Scientist: The target is the DUF2442 domain-containing protein from Lachnospiraceae.

Target sequence: MFHTIKSIKPLNDYILLATFTDNTVKIYDVKPLFTTIDAFKSLQHTPGLFEQVKVDVGGYGISWNDYLDLSCDDIREKVIIQDKEKIFKYA

Starting nanobody, numbered sequentially: EVQLVESGGGLVQPGGSLRLSCAASGRTSSLGAMAWFRQAPGQEREFVAGIILRYDVTLYADSVRGRFTNSRDNSKNTLYLQMNSLRAEDTAVYYCAAVRTLYGVEVNSPEYWDYWGQGTLVTVSS

Modelled complex:
């Protein structure tokens, strides 16, 4: 069964707390997106926007507005990089 | 290295309370989160409660919400779990765990946690 997002909580410093329908909890840091995807910089520059995040109908993603979203897979499938060599491979 | 040492386990009657402690030592300044897991006989380790250290944000499993409280003493590098209204199903070995990076952590999954203590036994029995 594909597990979708049940709830999303915006925390300080652009951190999201996502709870899925199987009760998995993921901590997701949005800040790396500021340097890789220009559109996400609006979260830094528009007061209050980050806190307006909502779970999309059906739970297949989250959205801040019509132009900014992340899919359930974007949030759920992030693998912990367990050593610096794996991180270095893509830096 | 980080070392975690749990204490405070014991025998308590249903409805009672215990306070667990996890003392962290070593290179603790780079830790991103700490948590409590528990393991009953014949079961896998299950997440109980966690804390995101930088933001002081606490997380709880549904089965303990409202009964257990995570807190931390920054000056002592100690994580506490106050357990109230204990039930027989809370009987388990309780483990302290820690992880350095928050990026992509699945808090419920034991394999994402880098450091573990030896455990402290909590028995809830009448």
């Amino acid at each position: 069964m594909f597990h979708t997002i049940k709830s999303i909580k915006p925390l300080n410093d652009y951190i999201l707390l996502a709870t899925f329908t199987d009760n998995t909890v993921k901590i997701y840091d949005v800040k790396p997106l500021f340097t890789t995807i220009d559109a996400f910089k609006s979260l830094q520059h528009t007061p209050g926007l980050f806190e307006q995040v909502k779970v999309d109908v059906g739970g297949y993603g989250i959205s801040w507005n019509d132009y900014l979203d992340l899919s359930c897979d974007d949030i759920r499938e992030k693998v912990i990089i367990q050593d610096k060599e794996k991180i270095f491979k893509y830096a | 290295e980080v070392q975690l040492v749990e204490s405070g386990g014991g025998l308590v009657q249903p409805g009672g309370s215990l306070r667990l402690s996890c003392a962290a030592s070593g290179r603790t300044s780079s830790l991103g989160a700490m948590a409590w897991f528990r393991q009953a006989p014949g079961q896998e380790r299950e997440f109980v409660a966690g804390i995101i250290l930088r933001y002081d944000v606490t997380l709880y499993a549904d089965s303990v919400r409202g009964r257990f409280t995570n807190s931390r003493d920054n000056s002592k590098n100690t994580l506490y779990l106050q357990m109230n209204s204990l039930r027989a199903e809370d009987t388990a070995v309780y483990y302290c765990a820690a992880v350095r990076t928050l990026y992509g952590v699945e808090v419920n999954s034991p394999e994402y946690w880098d450091y573990w203590g030896q455990g402290t036994l909590v028995t809830v029995s009448s």

Colleague: All structures and binding effects here are computed predictions, not measurements.

Scientist: Would V107S make the binder better?

Colleague: Probably not; it looks worse. It replaces a greasy CDR3 side chain with a small polar one. Neither version docks convincingly, so contacts cannot explain the loss.

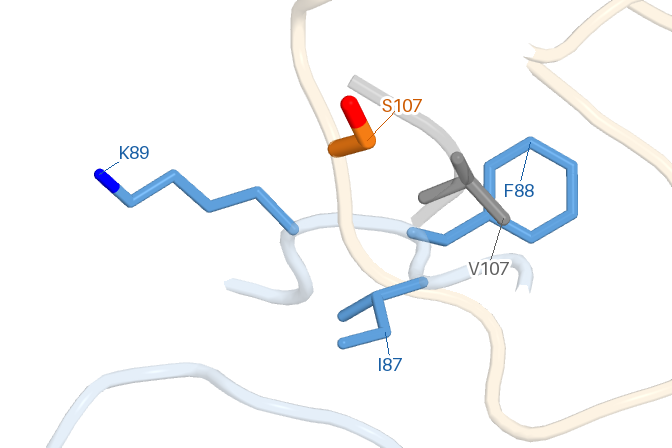
V107S near target I87, F88 and K89, with the old binder overlaid on the new pose; the old side chain is gray, the new orange and the target blue. Each close-up shows one of several predicted models, with close polar atoms joined by dashes; the text counts only contacts that most of the models share.

Scientist: If I introduce L59K, does binding go down?

Colleague: Yes, it is predicted to drop. This adds a positive charge to CDR2, but the placement stays too uncertain to say why that hurts.

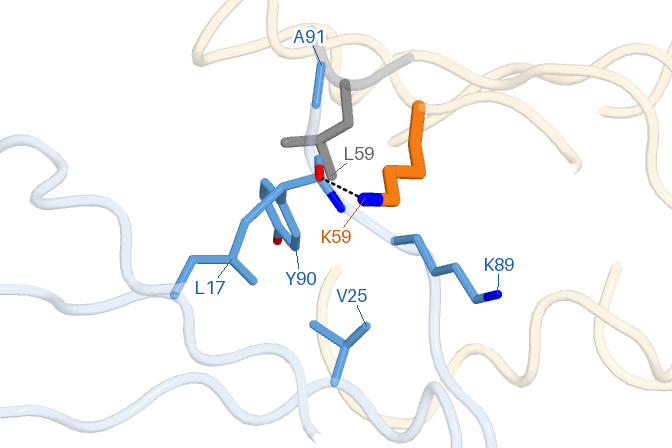
L59K with target L17, V25 and Y90.

Scientist: Is complex formation favoured or disfavoured by I52S/Y55K/N108G?

Colleague: Disfavoured, by prediction. Two hydrophobic CDR2 residues turn polar and CDR3 loses an amide. With still no reliable pose, I cannot assign blame.

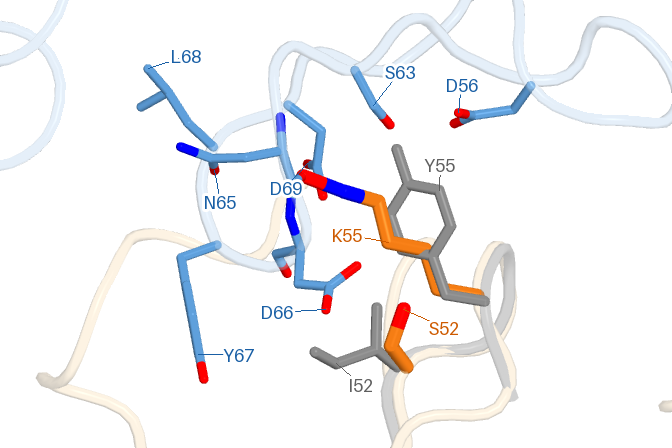
Y55K and I52S near target D56, D66 and Y67, with the old binder overlaid on the new pose.

Scientist: What does Y55Q do to binding?

Colleague: It greatly strengthens predicted binding, and a credible pose emerges. In CDR2, Q55 rests against target L11 and N12 and hydrogen-bonds to the N12 backbone. A slim, flexible amide may fit there better than a bulky ring. This mutant becomes the template, the design that further edits build on.

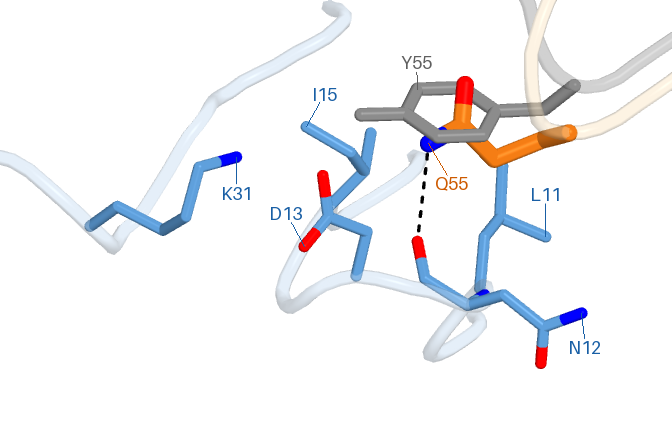
Y55Q with target L11, N12 and D13.

Scientist: Is L102I likely to gain or lose affinity?

Colleague: Likely to lose a great deal. In CDR3, L102 touches target I15 and I27 and makes a backbone hydrogen bond with target D29. Isoleucine keeps only the I27 contact. The binder's Q55 also loses its hydrogen bond and Y103 leaves target P32, although N108 gains a bond to target N23. Branching closer to the backbone probably unsettles the loop.

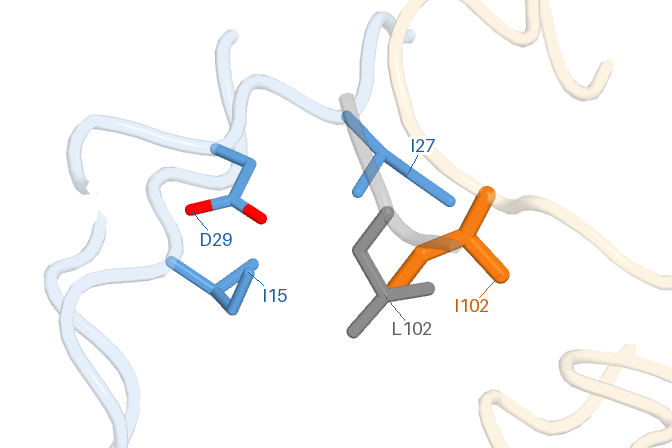
L102I with target I15, I27 and D29.

Scientist: Would R54K/L59T/Y103M improve the template?

Colleague: Probably not; it looks far worse. In CDR2, lysine loses R54's salt bridge to target D13, while threonine gives up L59's packing against target L17 and only grazes V25. In CDR3, methionine keeps Y103's contact with target P32 but not D29. Any of these losses could contribute.

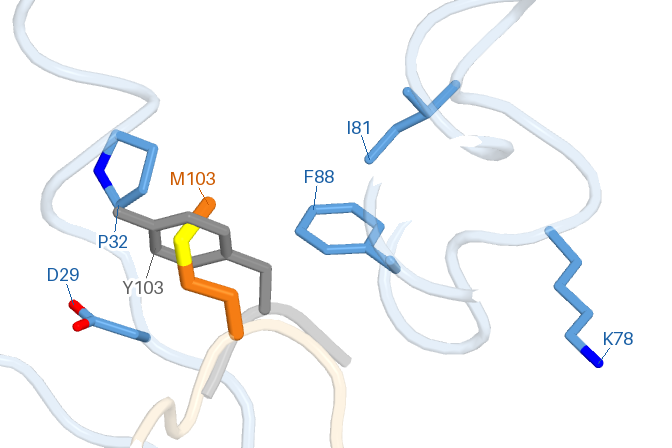
Y103M with target D29 and P32.

Scientist: So if I introduce Y103F, does binding go down?

Colleague: No, it is expected to hold steady. Phenylalanine retains target D29 and P32 and adds Y28 and V79, while binder Y112 settles against target K78. The hydroxyl seems dispensable, but the extra contacts bring no clear gain, so the template stays.

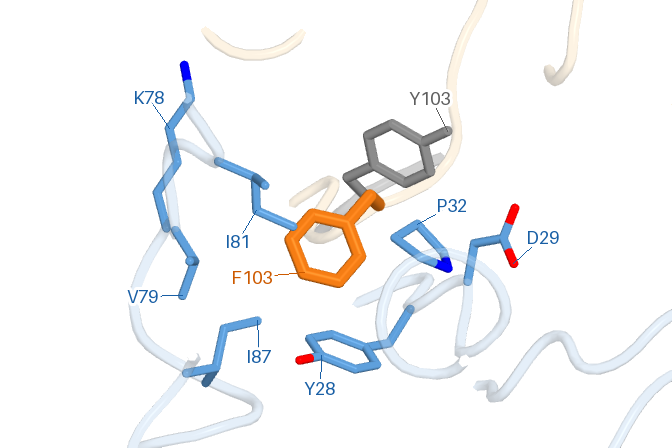
Y103F with target Y28, D29, P32 and V79.

Scientist: Does I52T/L59E/V107T favour or disfavour the complex?

Colleague: It strongly disfavours it in the predictions, and the pose becomes unreliable. In the template, I52 covers target I27, L59 covers L17, and V107 lies across V25 and I27, pairing its backbone with V25. Polar replacements probably suit this hydrophobic strand surface poorly, though their effects cannot be separated.

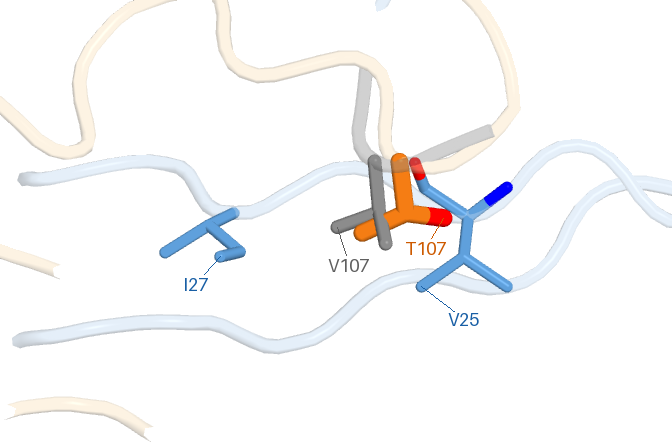
V107T with target V25 and I27, the mutant overlaid on the template's pose.

Scientist: What does Q55R/E106P/E111D do?

Colleague: It sharply weakens predicted binding, leaving no trustworthy pose. The template's Q55 bonds to target N12, its E106 leans on target T24 and K26, and its E111 has no lasting contact. Proline might distort CDR3 beside the backbone pairing at binder V107, but arginine could also misfit at 55.

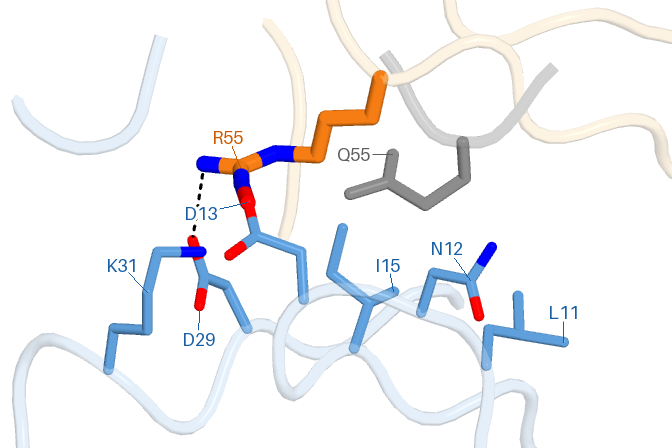
Q55R with target L11, N12 and D13.

Scientist: Assess whether R100A/V107S/Y115I is likely to gain or lose affinity.

Colleague: Likely to lose heavily. S107 keeps the backbone pairing with target V25 and adds another hydrogen bond there, but loses valine's packing on V25 and I27. Binder N108 loses its bond to V25, while E106 gains a salt bridge to target R76. The new polar contacts may not repay the lost packing. Binder R100 and Y115 have no stable target contacts, yet replacing them could alter the loop's shape.

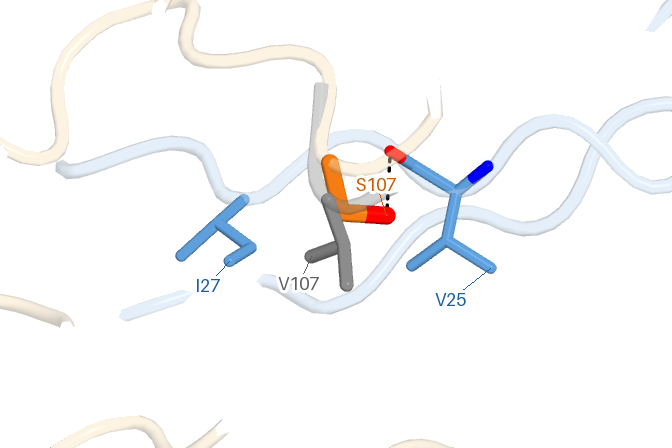
V107S with target V25 and I27.

Scientist: Would I52S/R54P/L102R make the binder better?

Colleague: Probably not; it looks much worse, with no dependable docking. The edits remove side chains that pack against target I27 and I15, plus the arginine paired with target D13. A charge on that greasy patch is plausibly costly, but this mutant does not isolate it.

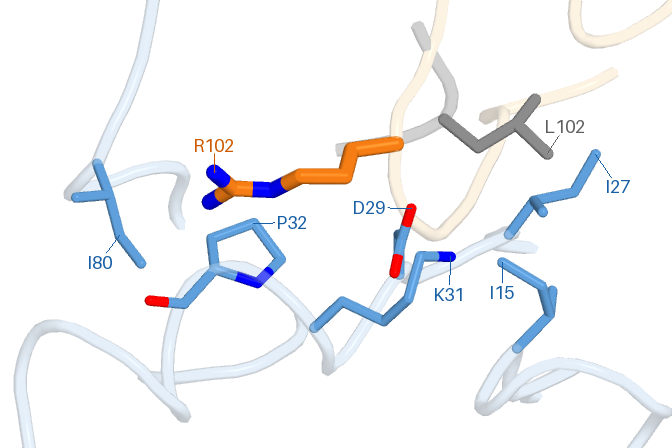
L102R with target I15, I27 and D29, the mutant overlaid on the template's pose.

Scientist: If I introduce N108Y, does binding drop?

Colleague: No, predicted binding is about level. In CDR3, N108 hydrogen-bonds to the backbone of target V25. Tyrosine exchanges that for packing against T24 and V25, and binder E106 loses touch with T24. The trade seems even, and the template is unchanged.

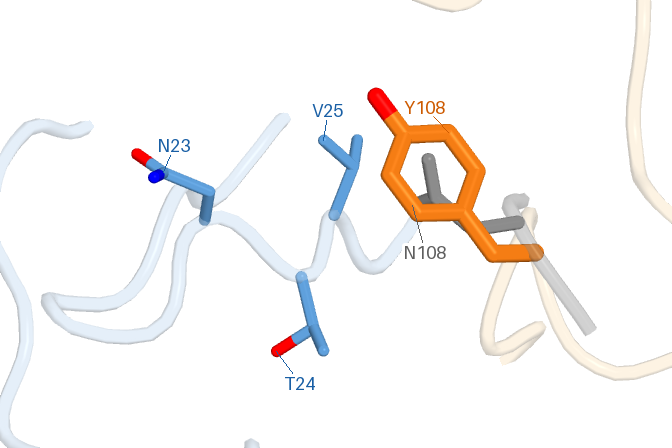
N108Y with target N23, T24 and V25.

Scientist: Is complex formation favoured or disfavoured by Y103K?

Colleague: Disfavoured, as modelled. Lysine still touches target P32 but loses D29, forming no salt bridge despite the opposite charges. Since phenylalanine is tolerated, this position appears to prefer a flat ring.

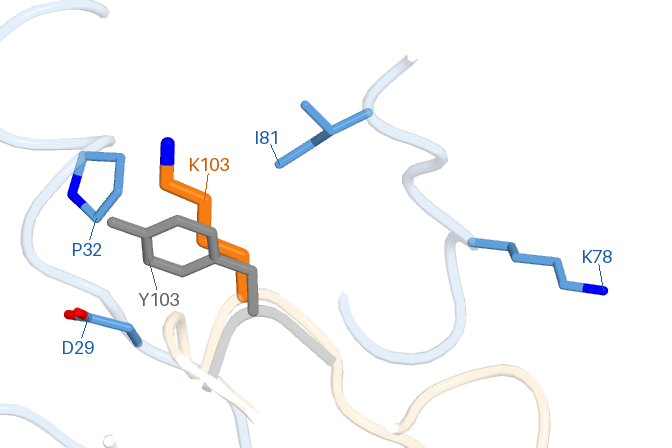
Y103K with target D29 and P32.

Scientist: What does Q55D/L102P/Y112L do to binding?

Colleague: It weakens predicted binding severely, and no clear pose remains. Aspartate is shorter than Q55 and puts a negative charge near target D13. Proline has no backbone NH and could disrupt L102's pairing with target D29. Binder Y112 only brushes target K26, so I suspect the other two edits, without proof.

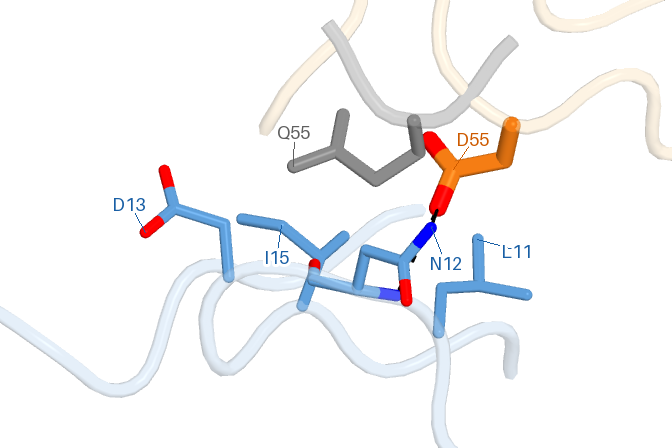
Q55D with target L11, N12 and D13.

Scientist: Is N108T likely to gain or lose affinity?

Colleague: Likely to lose a lot. The hydrogen bond to target V25 disappears and, unlike tyrosine, threonine offers no steady packing in return. It is probably too short to reach.

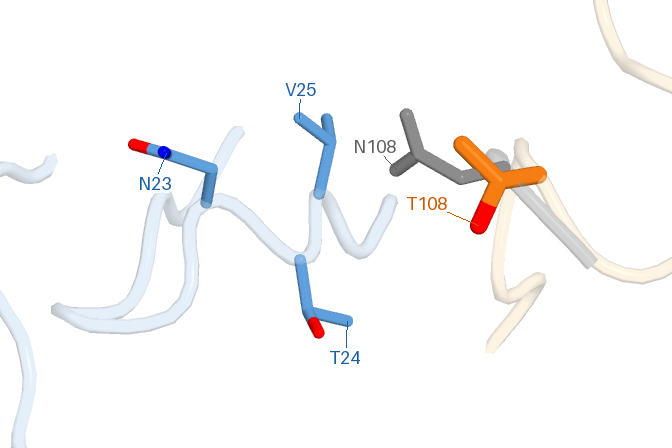
N108T with target N23, T24 and V25.

Scientist: Would N108Q make the binder better?

Colleague: Probably, yes. Glutamine keeps the bond to the target's V25 backbone, adds one to the N23 backbone, and packs against T24 and V25. One extra methylene seems to let it combine asparagine's hydrogen bonding with tyrosine's surface contact. This is the new template.

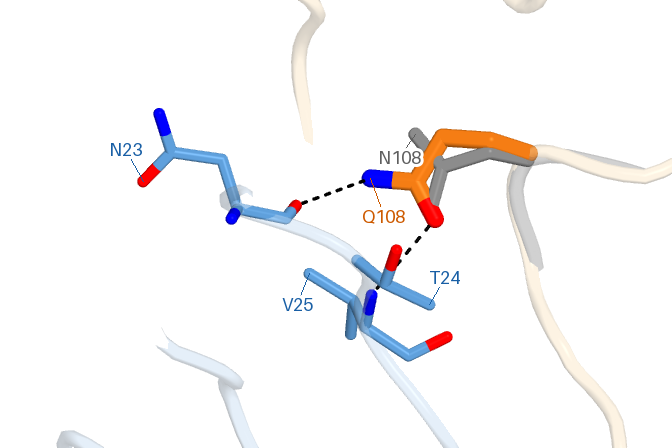
N108Q with target N23, T24 and V25.

Scientist: So if I introduce T101N/Y103F/G104N, does binding go down?

Colleague: No, it is predicted to rise, and all three CDR3 edits carry forward. G104 has only a backbone bond with target I27. N104 instead hydrogen-bonds to target K26 and the backbones of I75 and E77, and packs against Y28 and V79.

In the N108Q template, Y103 touches target P32, I80 and I81; F103 sits on Y28 and P32 and bonds to D29 through its backbone. N101 loses threonine's faint contact with target Q82. Elsewhere, binder L102 picks up target I15, and E111 forms a salt bridge with target K78. G104N is a tempting explanation, since Y103F alone was neutral earlier, but no mutant isolates it.

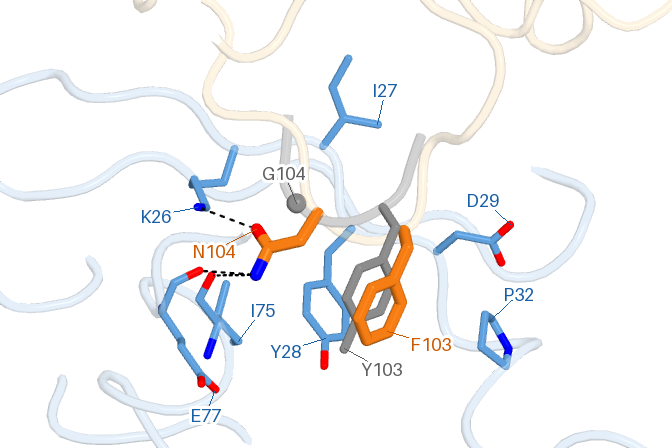
Y103F and G104N with target K26, Y28, P32, I75 and E77.

Scientist: Which design is best overall?

Colleague: The one carrying Y55Q/T101N/Y103F/G104N/N108Q, which has a confidently modelled interface and is predicted to bind far better than the start.

Final sequence: EVQLVESGGGLVQPGGSLRLSCAASGRTSSLGAMAWFRQAPGQEREFVAGIILRQDVTLYADSVRGRFTNSRDNSKNTLYLQMNSLRAEDTAVYYCAAVRNLFNVEVQSPEYWDYWGQGTLVTVSS

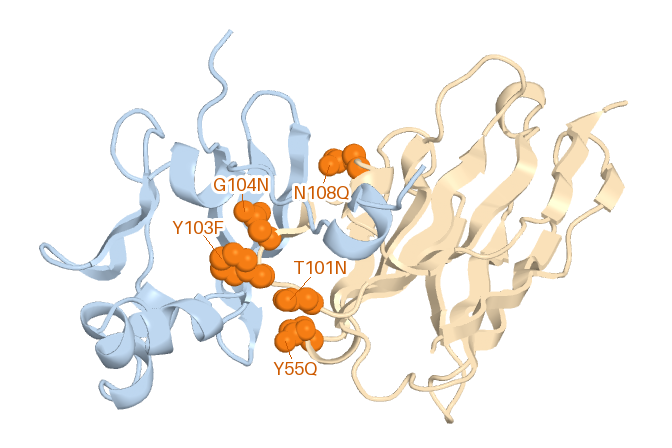
The final complex, with the target pale blue, the binder pale orange and side chains that differ from the start as orange spheres.

Scientist: What does this target want from a binder?

Colleague: The predictions favour a CDR3 lying along the target's strand from N23 to D29, held by backbone hydrogen bonds from binder residues 102, 103, 105 and 107. They also favour hydrophobic cover: binder L102 on target I15 and I27, V107 on V25 and I27, I52 on I27, V57 on L11 and L59 on L17. Binder position 103 suits an aromatic ring against target P32.

Around that core, they favour amides that reach the target's backbone, especially glutamine at binder positions 55 and 108. N104 and the salt bridge from binder E111 to target K78 belong to the best design, though their separate worth is unknown.

The predictions argue against isoleucine at 102, lysine at 103 and threonine at 108. Prolines in the contacting loops and polar replacements in the hydrophobic core also look risky, though that evidence comes mostly from combined edits.